# Reshaping a nanobody's grip on UPF0235 protein KGY41_05715

The surface covered here is a mixed one: greasy side chains sit among basic ones, on a patch built from helices, the loops beside them and the edge of a strand. It belongs to UPF0235 protein KGY41_05715 from Desulfovermiculus, and the binder laid over it is a nanobody, a single antibody domain that reaches its target mainly through three loops, CDR1, CDR2 and CDR3. Every structure and every outcome below is computed, not measured: candidates are ranked by how convincing their predicted complexes look, and whether any of them really binds is unknown.

Target sequence: MYKADQCIQPQSQGCQIRIWVQPGAKKTELAGLYQGCIKVRLKAPPVDNKANRELVAFLAHTLGLKPRHIRLTSGQNSRKKIFHIQMDAQPDVSSLRRALCP

Starting nanobody: QVQLVESGGGLVQAGGSLRLSCAVSGRTDNILIYGWFRQAPGKEREFVATISAPGGRTLYADSVKGRFTISRDTAKNMVFLQMNSLKIEDTALYYCAVRTRPGIGRAYELSAYDYWGQGTQVTVSS

Computed backbone of the complex, before any changes:
């Protein structure tokens, strides 16, 4: 059984976050863990730029960052998406895991 | 549950400086954003500054940019607001707030924050 430690990993100047998108939801929200990813319910379908922009906005707003700090690195047209979150030099990944993966 | 206690408010002449402090206690390991907000008499509470917990990035209202600095002492669970070049318009009750829940609400929106202090008064005189 794999946990939140696999969903969020430290990287140079930030961290990597693995997201599983559940489309067609009433609102965009966290929905726990799924297959080693943070599961996010998403109003938009996961297959166009609008859905990716909505997910970028959700992550940026949640973390108090700007959208330019959130970069999709894999999964443009996939339910499984991988983002790089740009942060200052020493992110507190443990606090982030506790907040995003309760 | 998070408790927030602001201090450092007072009376200051225009052009002067003050430093506000916010002591944060209780469960602090899931805090996403720390913020300062203010409310002048007869006006709605408004965003002043925020600092992201995991990476330390800051946002400022245009009206305070260049004059105010938000910072943290993470070891002591303290948040600060250094206010320089104070103006009469900065007179307000200043609130510390934290966001602990993910969501689409922007960092400058009141509804994004689930814990608030009781505020500390800053009065700027001419």
């Amino acid at each position: 059984m794999y946990k939140a430690d696999q969903c969020i990993q430290p990287q140079s100047q930030g961290c990597q976050i693995r997201i599983w998108v559940q489309p067609g939801a009433k609102k965009t929200e966290l929905a726990g863990l799924y297959q080693g990813c943070i599961k996010v319910r998403l109003k938009a379908p996961p297959v166009d730029n609008k859905a990716n922009r909505e997910l970028v906005a959700f992550l940026a707003h949640t973390l108090g960052l700007k959208p330019r700090h959130i970069r999709l690195t894999s999964g443009q047209n996939s339910r499984k998406k991988i983002f790089h979150i740009q942060m200052d030099a020493q992110p507190d990944v443990s606090s982030l895991r506790r907040a995003l993966c309760p | 549950q998070v408790q927030l206690v602001e201090s450092g408010g007072g009376l200051v002449q225009a052009g002067g400086s003050l430093r506000l402090s916010c002591a944060v206690s209780g469960r602090t390991d899931n805090i996403l954003i720390y913020g300062w907000f203010r409310q002048a008499p007869g006006k709605e509470r408004e965003f002043v500054a925020t600092i992201s917990a995991p990476g330390g990035r800051t946002l400022y209202a245009d009206s305070v940019k260049g004059r105010f600095t938000i910072s943290r002492d993470t070891a002591k669970n303290m948040v600060f607001l250094q206010m320089n070049s104070l103006k009469i318009e900065d007179t307000a009750l200043y609130y510390c707030a934290v966001r602990t829940r993910p969501g689409i609400g922007r960092a400058y929106e009141l509804s994004a924050y689930d814990y608030w202090g009781q505020g500390t008064q800053v009065t700027v005189s001419s």

Residues are numbered sequentially along each chain, not by an antibody scheme. On the target, Phe58, Leu63, Leu65, Met87 and Leu96 supply much of the greasy surface, while His61, Lys66, His69 and Arg98 bring polar or basic character.

In the starting model, all three binder loops take part. CDR1 places Leu32 and Ile33 near target residues Thr62, Leu63 and Ala99. CDR2 lies across Leu65, Lys66 and Met87, and CDR3 covers Phe58 and His61. Each candidate below changes one or two binder residues in the running best, which at first is this starting nanobody.

## Asp29→Ser/Ile104→Tyr

This candidate changes CDR1 and CDR3 together, and it scores below the running best, which stays as it was. Binder Asp29 forms a salt bridge with target Arg98; Ser29 has no charge to offer and only grazes that arginine. In CDR3, Ile104 rests against Thr28 and Phe58. Tyr104 keeps both, adds Glu54 and Ala57, and gains a hydrogen bond to Thr28. Binder Pro54 also loses a backbone hydrogen bond with Asp92. The losses may outweigh the wider tyrosine contact, but the pair can't be separated.

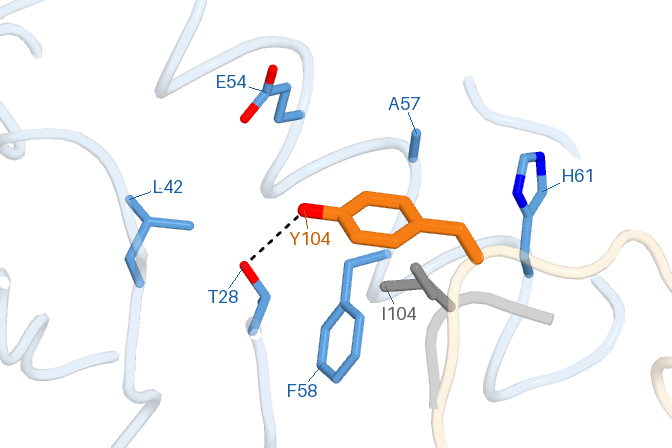
Ile104→Tyr on the binder, old side chain gray and new one orange, with target residues including Thr28, Glu54, Ala57 and Phe58 in blue. Dashes in these pictures mark polar contacts in a single prediction; the text goes by what most predictions agree on, which may be fewer bonds.

## Asp29→Lys/Gly55→Val

Here a CDR1 acid becomes a base and a CDR2 glycine gains a side chain. The modelled interface improves, and this candidate becomes the running best. Lys29 gives up the salt bridge with target Arg98 and touches it only lightly, as expected for two positive charges. Gly55 makes only slight contact with Met87 and Asp88, whereas Val55 rests on Leu65 and Met87. Nearby, binder Pro54 moves onto Ser95 and Ala99, leaving Met87 and again losing its backbone bond with Asp92. The new greasy contact at Val55 is a plausible source of the gain, though Lys29 arrives with it.

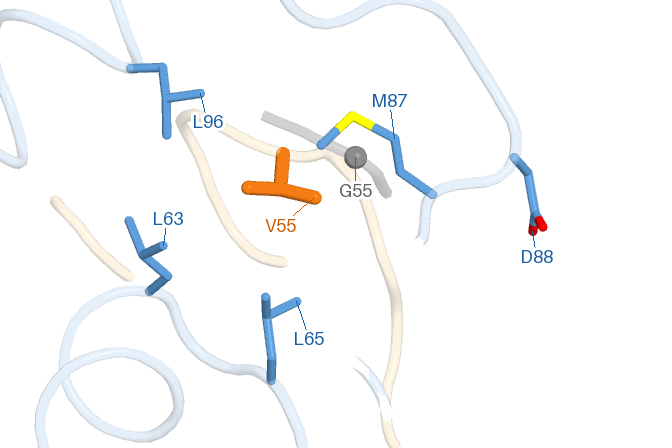
Gly55→Val on the binder, beside target residues Leu63, Leu65, Met87, Asp88 and Leu96.

## Ser52→Ile/Leu59→Ile

Both mutations fall in CDR2, and the candidate scores far below the running best, which is kept. The side chain of binder Ser52 hydrogen-bonds to the backbone of target Leu63. Isoleucine can't make that bond, and Ile52 only skims Thr62 and Leu63. At the second site, Leu59 lies along Lys66, while Ile59 touches Gly64 instead. The whole binder shifts in the model: Asn30 and Leu32 now meet Arg98, and Ile33 leaves Leu63 and Gly64. Losing the serine's hydrogen bond probably hurts, but the share owed to Ile59 is unknown.

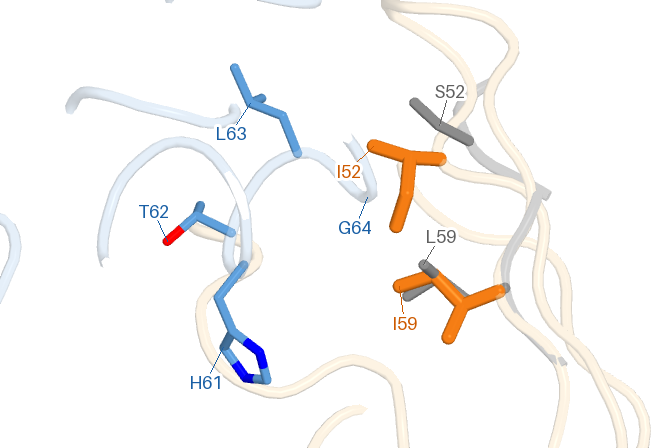
Ser52→Ile and Leu59→Ile, with the old binder laid onto the new pose, near target residues His61, Thr62, Leu63 and Gly64.

## Ile104→Phe

This single CDR3 mutation makes the candidate more likely to bind, by the model, and it becomes the running best. Ile104 touches only target Phe58 in the current design. Phe104 reaches Thr28, Glu54 and Ala57 as well, while its backbone keeps the hydrogen bond to His61. The larger, aromatic side chain likely covers more of this partly greasy patch. Tyr104 touched the same four residues earlier, but it came with the loss of Asp29, so the two rings can't be compared fairly.

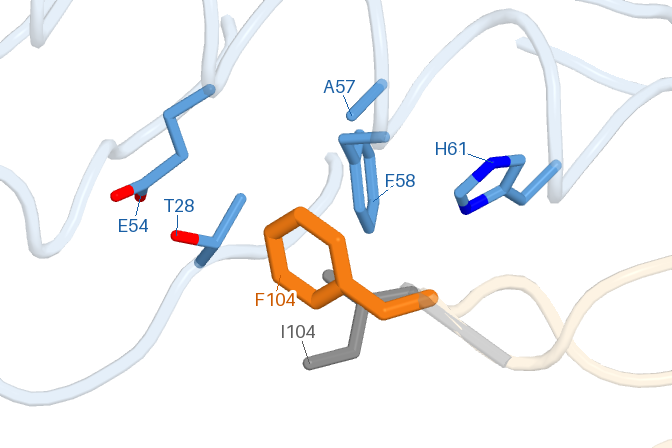
Ile104→Phe on the binder, with target residues Thr28, Glu54, Ala57, Phe58 and His61.

## Leu32→Val/Leu59→Pro

One mutation trims a CDR1 side chain and the other puts a proline in CDR2. The modelled interface deteriorates, and the running best doesn't change. Leu32 touches target Thr62 and Ala99; the smaller Val32 holds only Ala99. Leu59 loses its place against Lys66 altogether when it becomes proline. Binder Arg57 then moves in beside Lys66, bringing two positive charges close together, and Pro54 drops its contact with Ala99. Lost greasy contact and that crowding of charge could both contribute.

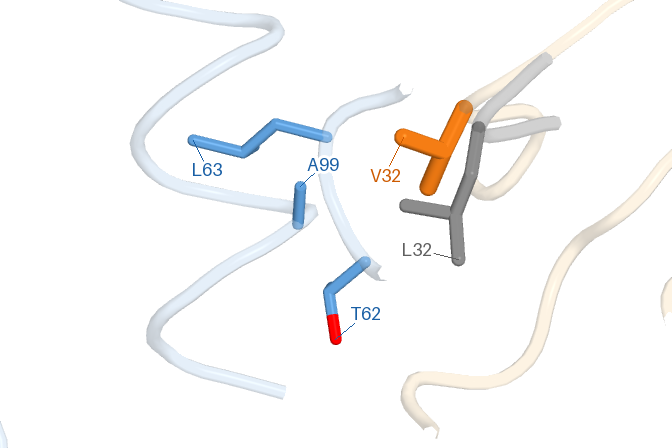
Leu32→Val on the binder, with target residues Thr62, Leu63 and Ala99.

## Leu32→Val

Now the CDR1 mutation is tried alone. It scores far below the running best, which stays in place. Val32 again keeps Ala99 and loses Thr62. The effects spread further: binder Pro54 leaves Ala99, and Pro102 comes away from both Phe58 and Thr62. The backbone of Lys29 gains a hydrogen bond to Arg98, which doesn't make up the difference. Valine is smaller than leucine, so it probably fills this spot less well. Why the fall is steeper here than with Leu59→Pro alongside, the contacts don't say.

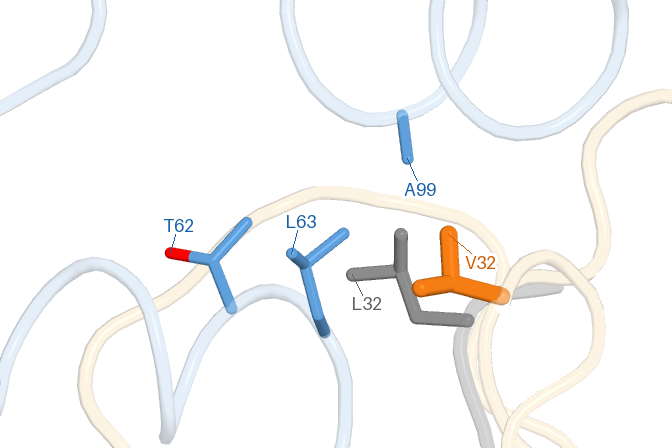
Leu32→Val on the binder as a single mutation, with target residues Thr62, Leu63 and Ala99.

## Ile33→Gln/Arg99→Thr

This pair touches CDR1 and CDR3, and the candidate is far less likely to bind, by the model; the running best carries on. Before the change, binder Ile33 sits on target Leu63 and Gly64, and the side chain of Arg99 hydrogen-bonds to the backbone of His61. Afterwards the predicted complex is too uncertain for its contacts to be read. A polar glutamine is a poor match for the greasy Leu63, which may be part of the trouble, but nothing here separates it from the loss of Arg99.

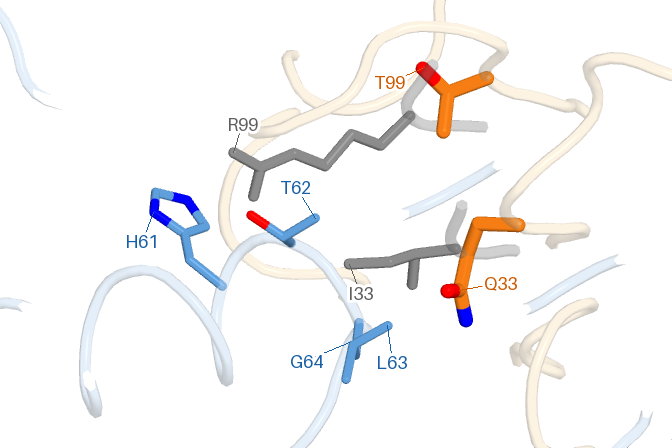
Ile33→Gln and Arg99→Thr on the binder, with target residues His61, Thr62, Leu63 and Gly64.

## Val55→Ile

A slightly larger greasy side chain in CDR2 leaves the score essentially level, so the running best is retained. Val55 touches target Leu63, Leu65 and Met87. Ile55 keeps Leu65 and Met87 and exchanges Leu63 for Leu96. One greasy neighbor replaces another, which fits the flat result.

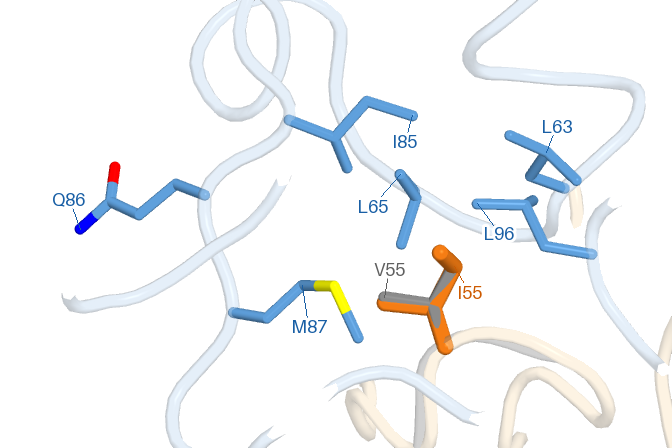
Val55→Ile on the binder, among target residues including Leu63, Leu65, Met87 and Leu96.

## Leu32→Val/Arg57→Phe

The CDR1 valine returns, this time with an aromatic residue in CDR2. The candidate scores far below the running best, which remains. Binder Arg57 lies against target Leu65 and His69, hydrogen-bonds to His69, and sits near Arg68, whose charge it shares. With both mutations in place, no trustworthy arrangement emerges, so the fate of those contacts is unknown. Leu32→Val alone already brought a large drop, so this result says little about Phe57.

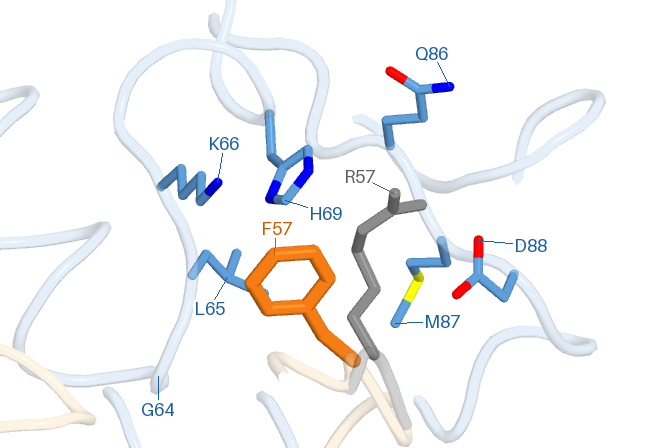
Arg57→Phe, with the variant laid onto the earlier design's pose, near target residues Leu65, Lys66, His69 and Met87.

## Arg57→Gln

Changing the same CDR2 arginine to a neutral residue makes no real difference to the score, and the running best stands. Gln57 still rests on target Leu65 and His69. It gives up the hydrogen bond to His69, but also the uneasy closeness to Arg68. Those two effects may roughly cancel; in any case, the model doesn't seem to need a positive charge here.

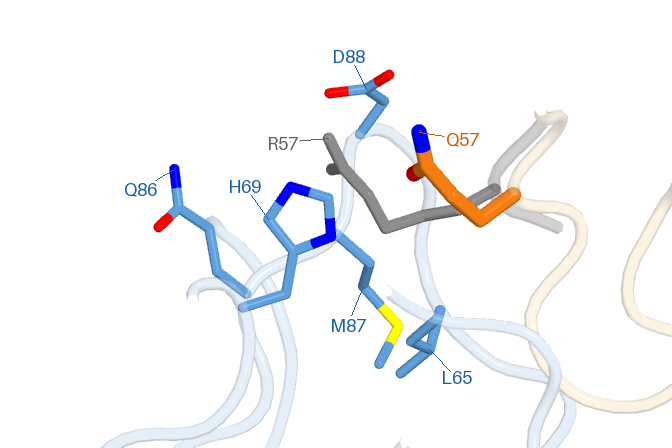
Arg57→Gln on the binder, with target residues Leu65, His69, Gln86, Met87 and Asp88.

## Ala53→Gly/Arg106→Leu

With one mutation in CDR2 and one in CDR3, this candidate comes out about even with the running best, which is kept. Ala53 has only a faint contact with target Ser95, and Gly53 has none. Leu106 still touches His61, as Arg106 did. Around them, contacts trade places: the backbones of binder Lys29 and Gly105 gain hydrogen bonds to Arg98 and His61, while the Arg99 side chain loses its bond to the His61 backbone. Phe104 also picks up His61, Pro54 leaves Ala99, and Pro102 leaves Phe58. Gains and losses seem to balance.

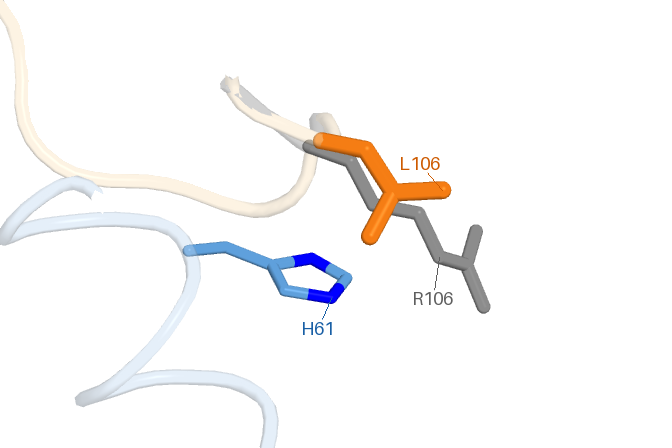
Arg106→Leu on the binder, beside target residue His61.

## Pro54→His/Gly103→Met

This CDR2 and CDR3 pair scores far below the running best, which is unchanged. Binder Pro54 nestles against target Ser95, Leu96 and Ala99, and the backbone of Gly103 hydrogen-bonds to Thr62. Once both are mutated, the model can't settle on a dependable complex. Histidine is more polar than proline, and methionine adds bulk where glycine has no side chain. Either could be costly, and the pair doesn't reveal which.

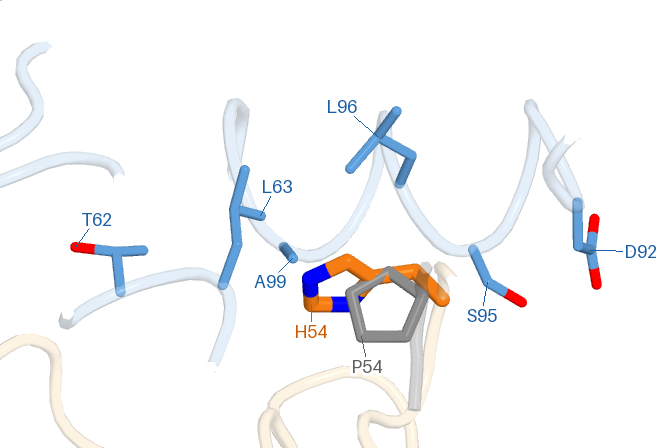
Pro54→His on the binder, with target residues including Ser95, Leu96 and Ala99.

## Val55→Ile/Gly105→Tyr

Here the CDR2 isoleucine comes back with a tyrosine in CDR3, and the modelled interface deteriorates badly. The running best stays. Gly105 has only light contact with target His61, and the new complex is too poorly defined to show where Tyr105 goes. Because Val55→Ile alone was neutral, suspicion falls on Gly105→Tyr, perhaps because a large ring replaces a residue with no side chain.

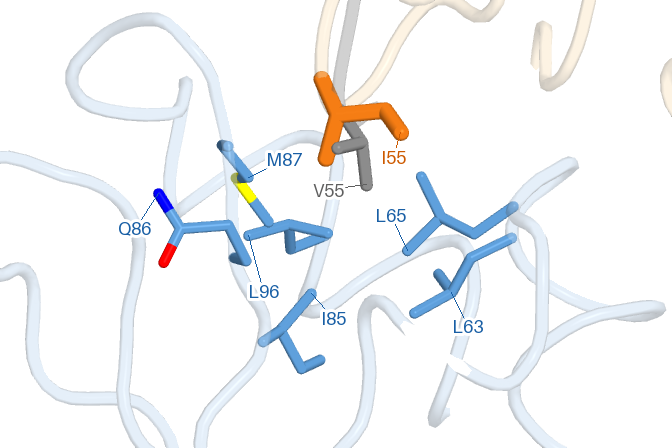
Val55→Ile on the binder, with target residues including Leu63, Leu65, Met87 and Leu96.

## Arg57→Thr/Arg106→Ser

Two binder arginines, one in CDR2 and one in CDR3, give way to small polar residues. This candidate scores above the running best and replaces it. Thr57 keeps target Leu65 but lets go of His69, and Ser106 meets His61 only in passing. The backbone hydrogen bond to His61 passes from Phe104 to Gly105, and Pro102 leaves Phe58. The contact changes don't account for the gain. Nor does lost charge alone offer a ready answer, since Arg57→Gln was neutral, as was Arg106→Leu alongside Ala53→Gly.

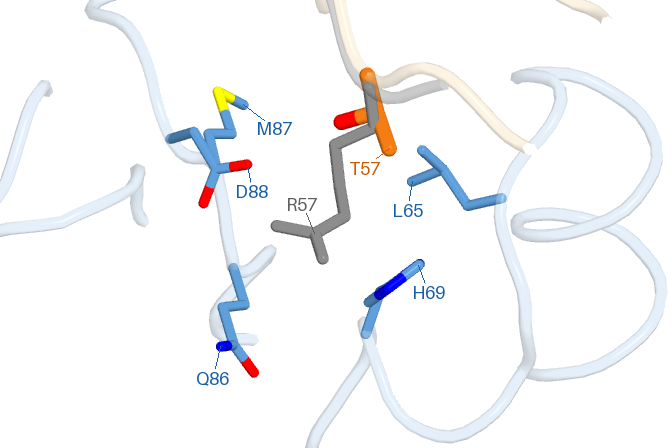
Arg57→Thr on the binder, with target residues Leu65, His69, Gln86, Met87 and Asp88.

## Pro54→Tyr/Thr57→Ser

Both mutations sit in CDR2, and this candidate is far less likely to bind, by the model, so the running best holds its place. Pro54 leaves target Ser95, Leu96 and Ala99 when it becomes tyrosine, and Ser57 no longer touches Leu65. The binder shifts as a whole, taking Leu32 off Ala99. Tyrosine is much bulkier than proline and may not be accommodated, though Ser57 could share the blame.

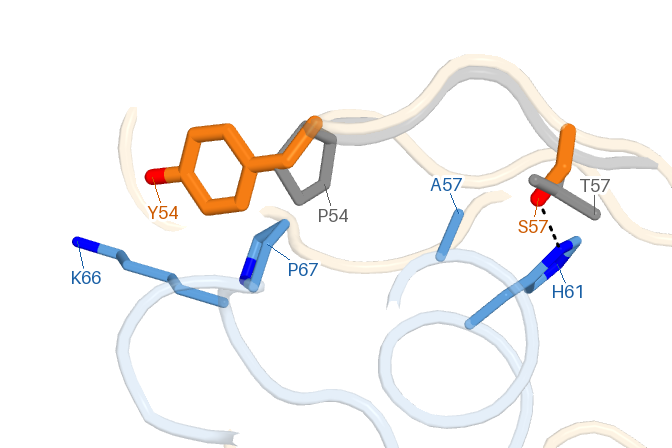
Pro54→Tyr and Thr57→Ser, with the old binder laid onto the new pose, near target residues Ala57, His61, Lys66 and Pro67.

## Ser52→Pro/Leu59→Ile

Another CDR2 pair, and another score far below the running best, which is retained. Ser52 still hydrogen-bonds through its side chain to the backbone of target Leu63, and Leu59 still lies on Lys66. The mutated complex isn't predicted firmly enough to follow either contact. Proline has no hydroxyl with which to replace serine's bond, a likely cost, but Ile59 is again present.

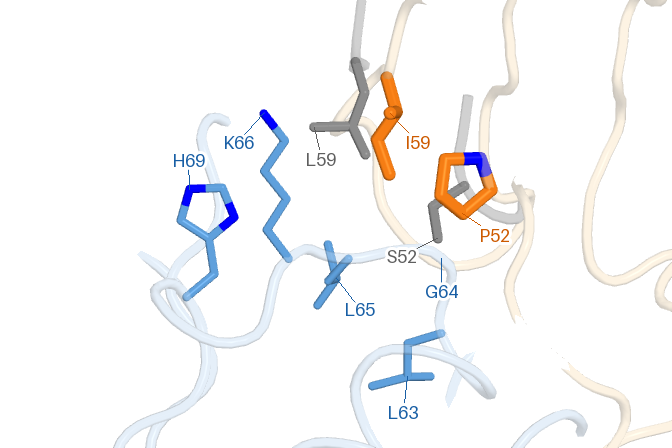
Ser52→Pro and Leu59→Ile on the binder, with target residues including Leu63, Gly64, Leu65 and Lys66.

## Ser52→Leu/Gly103→Phe

This candidate joins a CDR2 mutation to one in CDR3 and falls far short of the running best, which goes forward unaltered. Leucine can't supply the Ser52 side chain's hydrogen bond to the Leu63 backbone. Phe103 puts a large ring where the backbone of Gly103 bonds to target Thr62. The resulting model is too unsure to show what survives, and the two effects remain tangled.

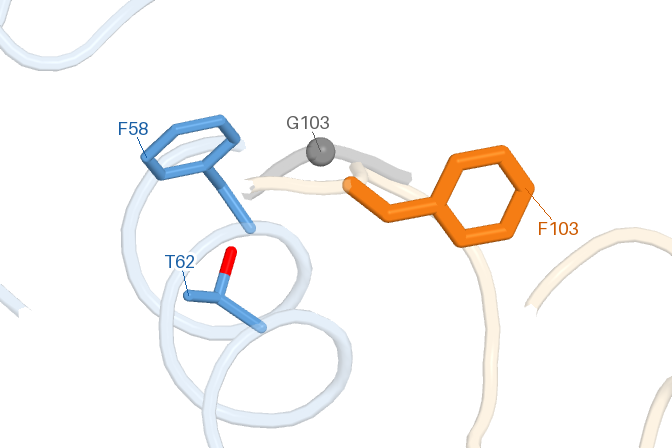
Gly103→Phe, with the variant laid onto the earlier design's pose, near target residues Phe58 and Thr62.

## Pro54→Trp

A lone CDR2 mutation puts the largest side chain in place of proline, and the candidate scores far below the running best. Yet Trp54 touches the same target residues as Pro54: Ser95, Leu96 and Ala99. Binder Ser106 even gains contact with His61. The contacts therefore don't explain the drop; tryptophan's size may carry a cost they don't show.

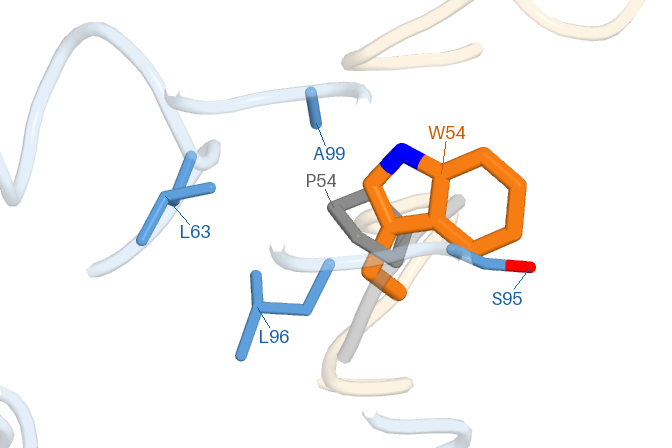
Pro54→Trp on the binder, with target residues Leu63, Ser95, Leu96 and Ala99.

## The design that comes out ahead

The overall best is the candidate that introduced Arg57→Thr/Arg106→Ser. It also carries Asp29→Lys, Gly55→Val and Ile104→Phe, and it scores far above the starting nanobody, with a confidently predicted interface.

Final sequence: QVQLVESGGGLVQAGGSLRLSCAVSGRTKNILIYGWFRQAPGKEREFVATISAPVGTTLYADSVKGRFTISRDTAKNMVFLQMNSLKIEDTALYYCAVRTRPGFGSAYELSAYDYWGQGTQVTVSS

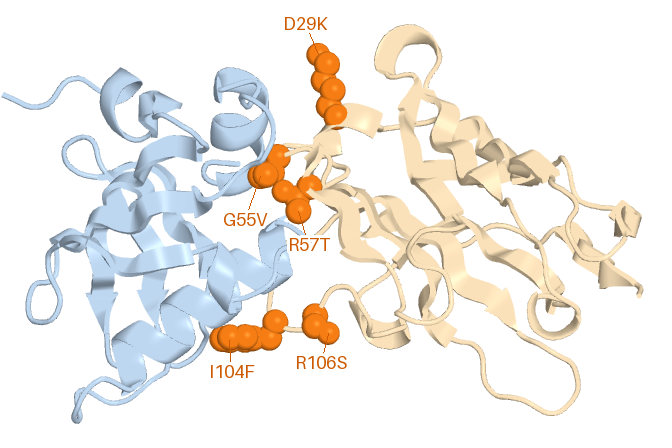
The whole final complex, target in pale blue and binder in pale orange, with the side chains that differ from the start as orange spheres.

## What this target wants from a binder

The predictions favor a greasy, well-fitted core with a few precise hydrogen bonds around it. The clearest lessons come from single mutations. At binder position 104, phenylalanine is preferred to isoleucine against Thr28, Glu54, Ala57 and Phe58; tyrosine remains unresolved. Position 32 favors leucine over the smaller valine. Position 54 favors compact proline: tryptophan alone scores far lower, and histidine and tyrosine do so in pairs.

Position 55 suits a medium-sized greasy side chain facing Leu65 and Met87. Valine and isoleucine score alike, although valine's advantage over glycine was seen only together with Asp29→Lys. Ile33, against Leu63, also looks worth keeping, on the thinner evidence of one double mutation.

Ser52 appears valuable for its side-chain bond to the Leu63 backbone. Isoleucine, proline and leucine all coincide with large drops, each with a partner mutation. Glycine is the safer choice at 103 and 105, where every larger residue tried belongs to a much weaker candidate; the case is stronger at 105, because its partner was neutral alone. Leu59 is best left alone for now, since its replacements were never tested singly.

Other positions have more freedom. The salt bridge from Asp29 to Arg98 isn't essential, as a better-scoring candidate lacks it. Position 57 accepts glutamine, and threonine appears there in the best design; neither 57 nor 106 seems to need its arginine. What the predictions advise against is trimming Leu32, enlarging Pro54, or giving up Ser52's hydrogen bond in exchange for more greasy surface.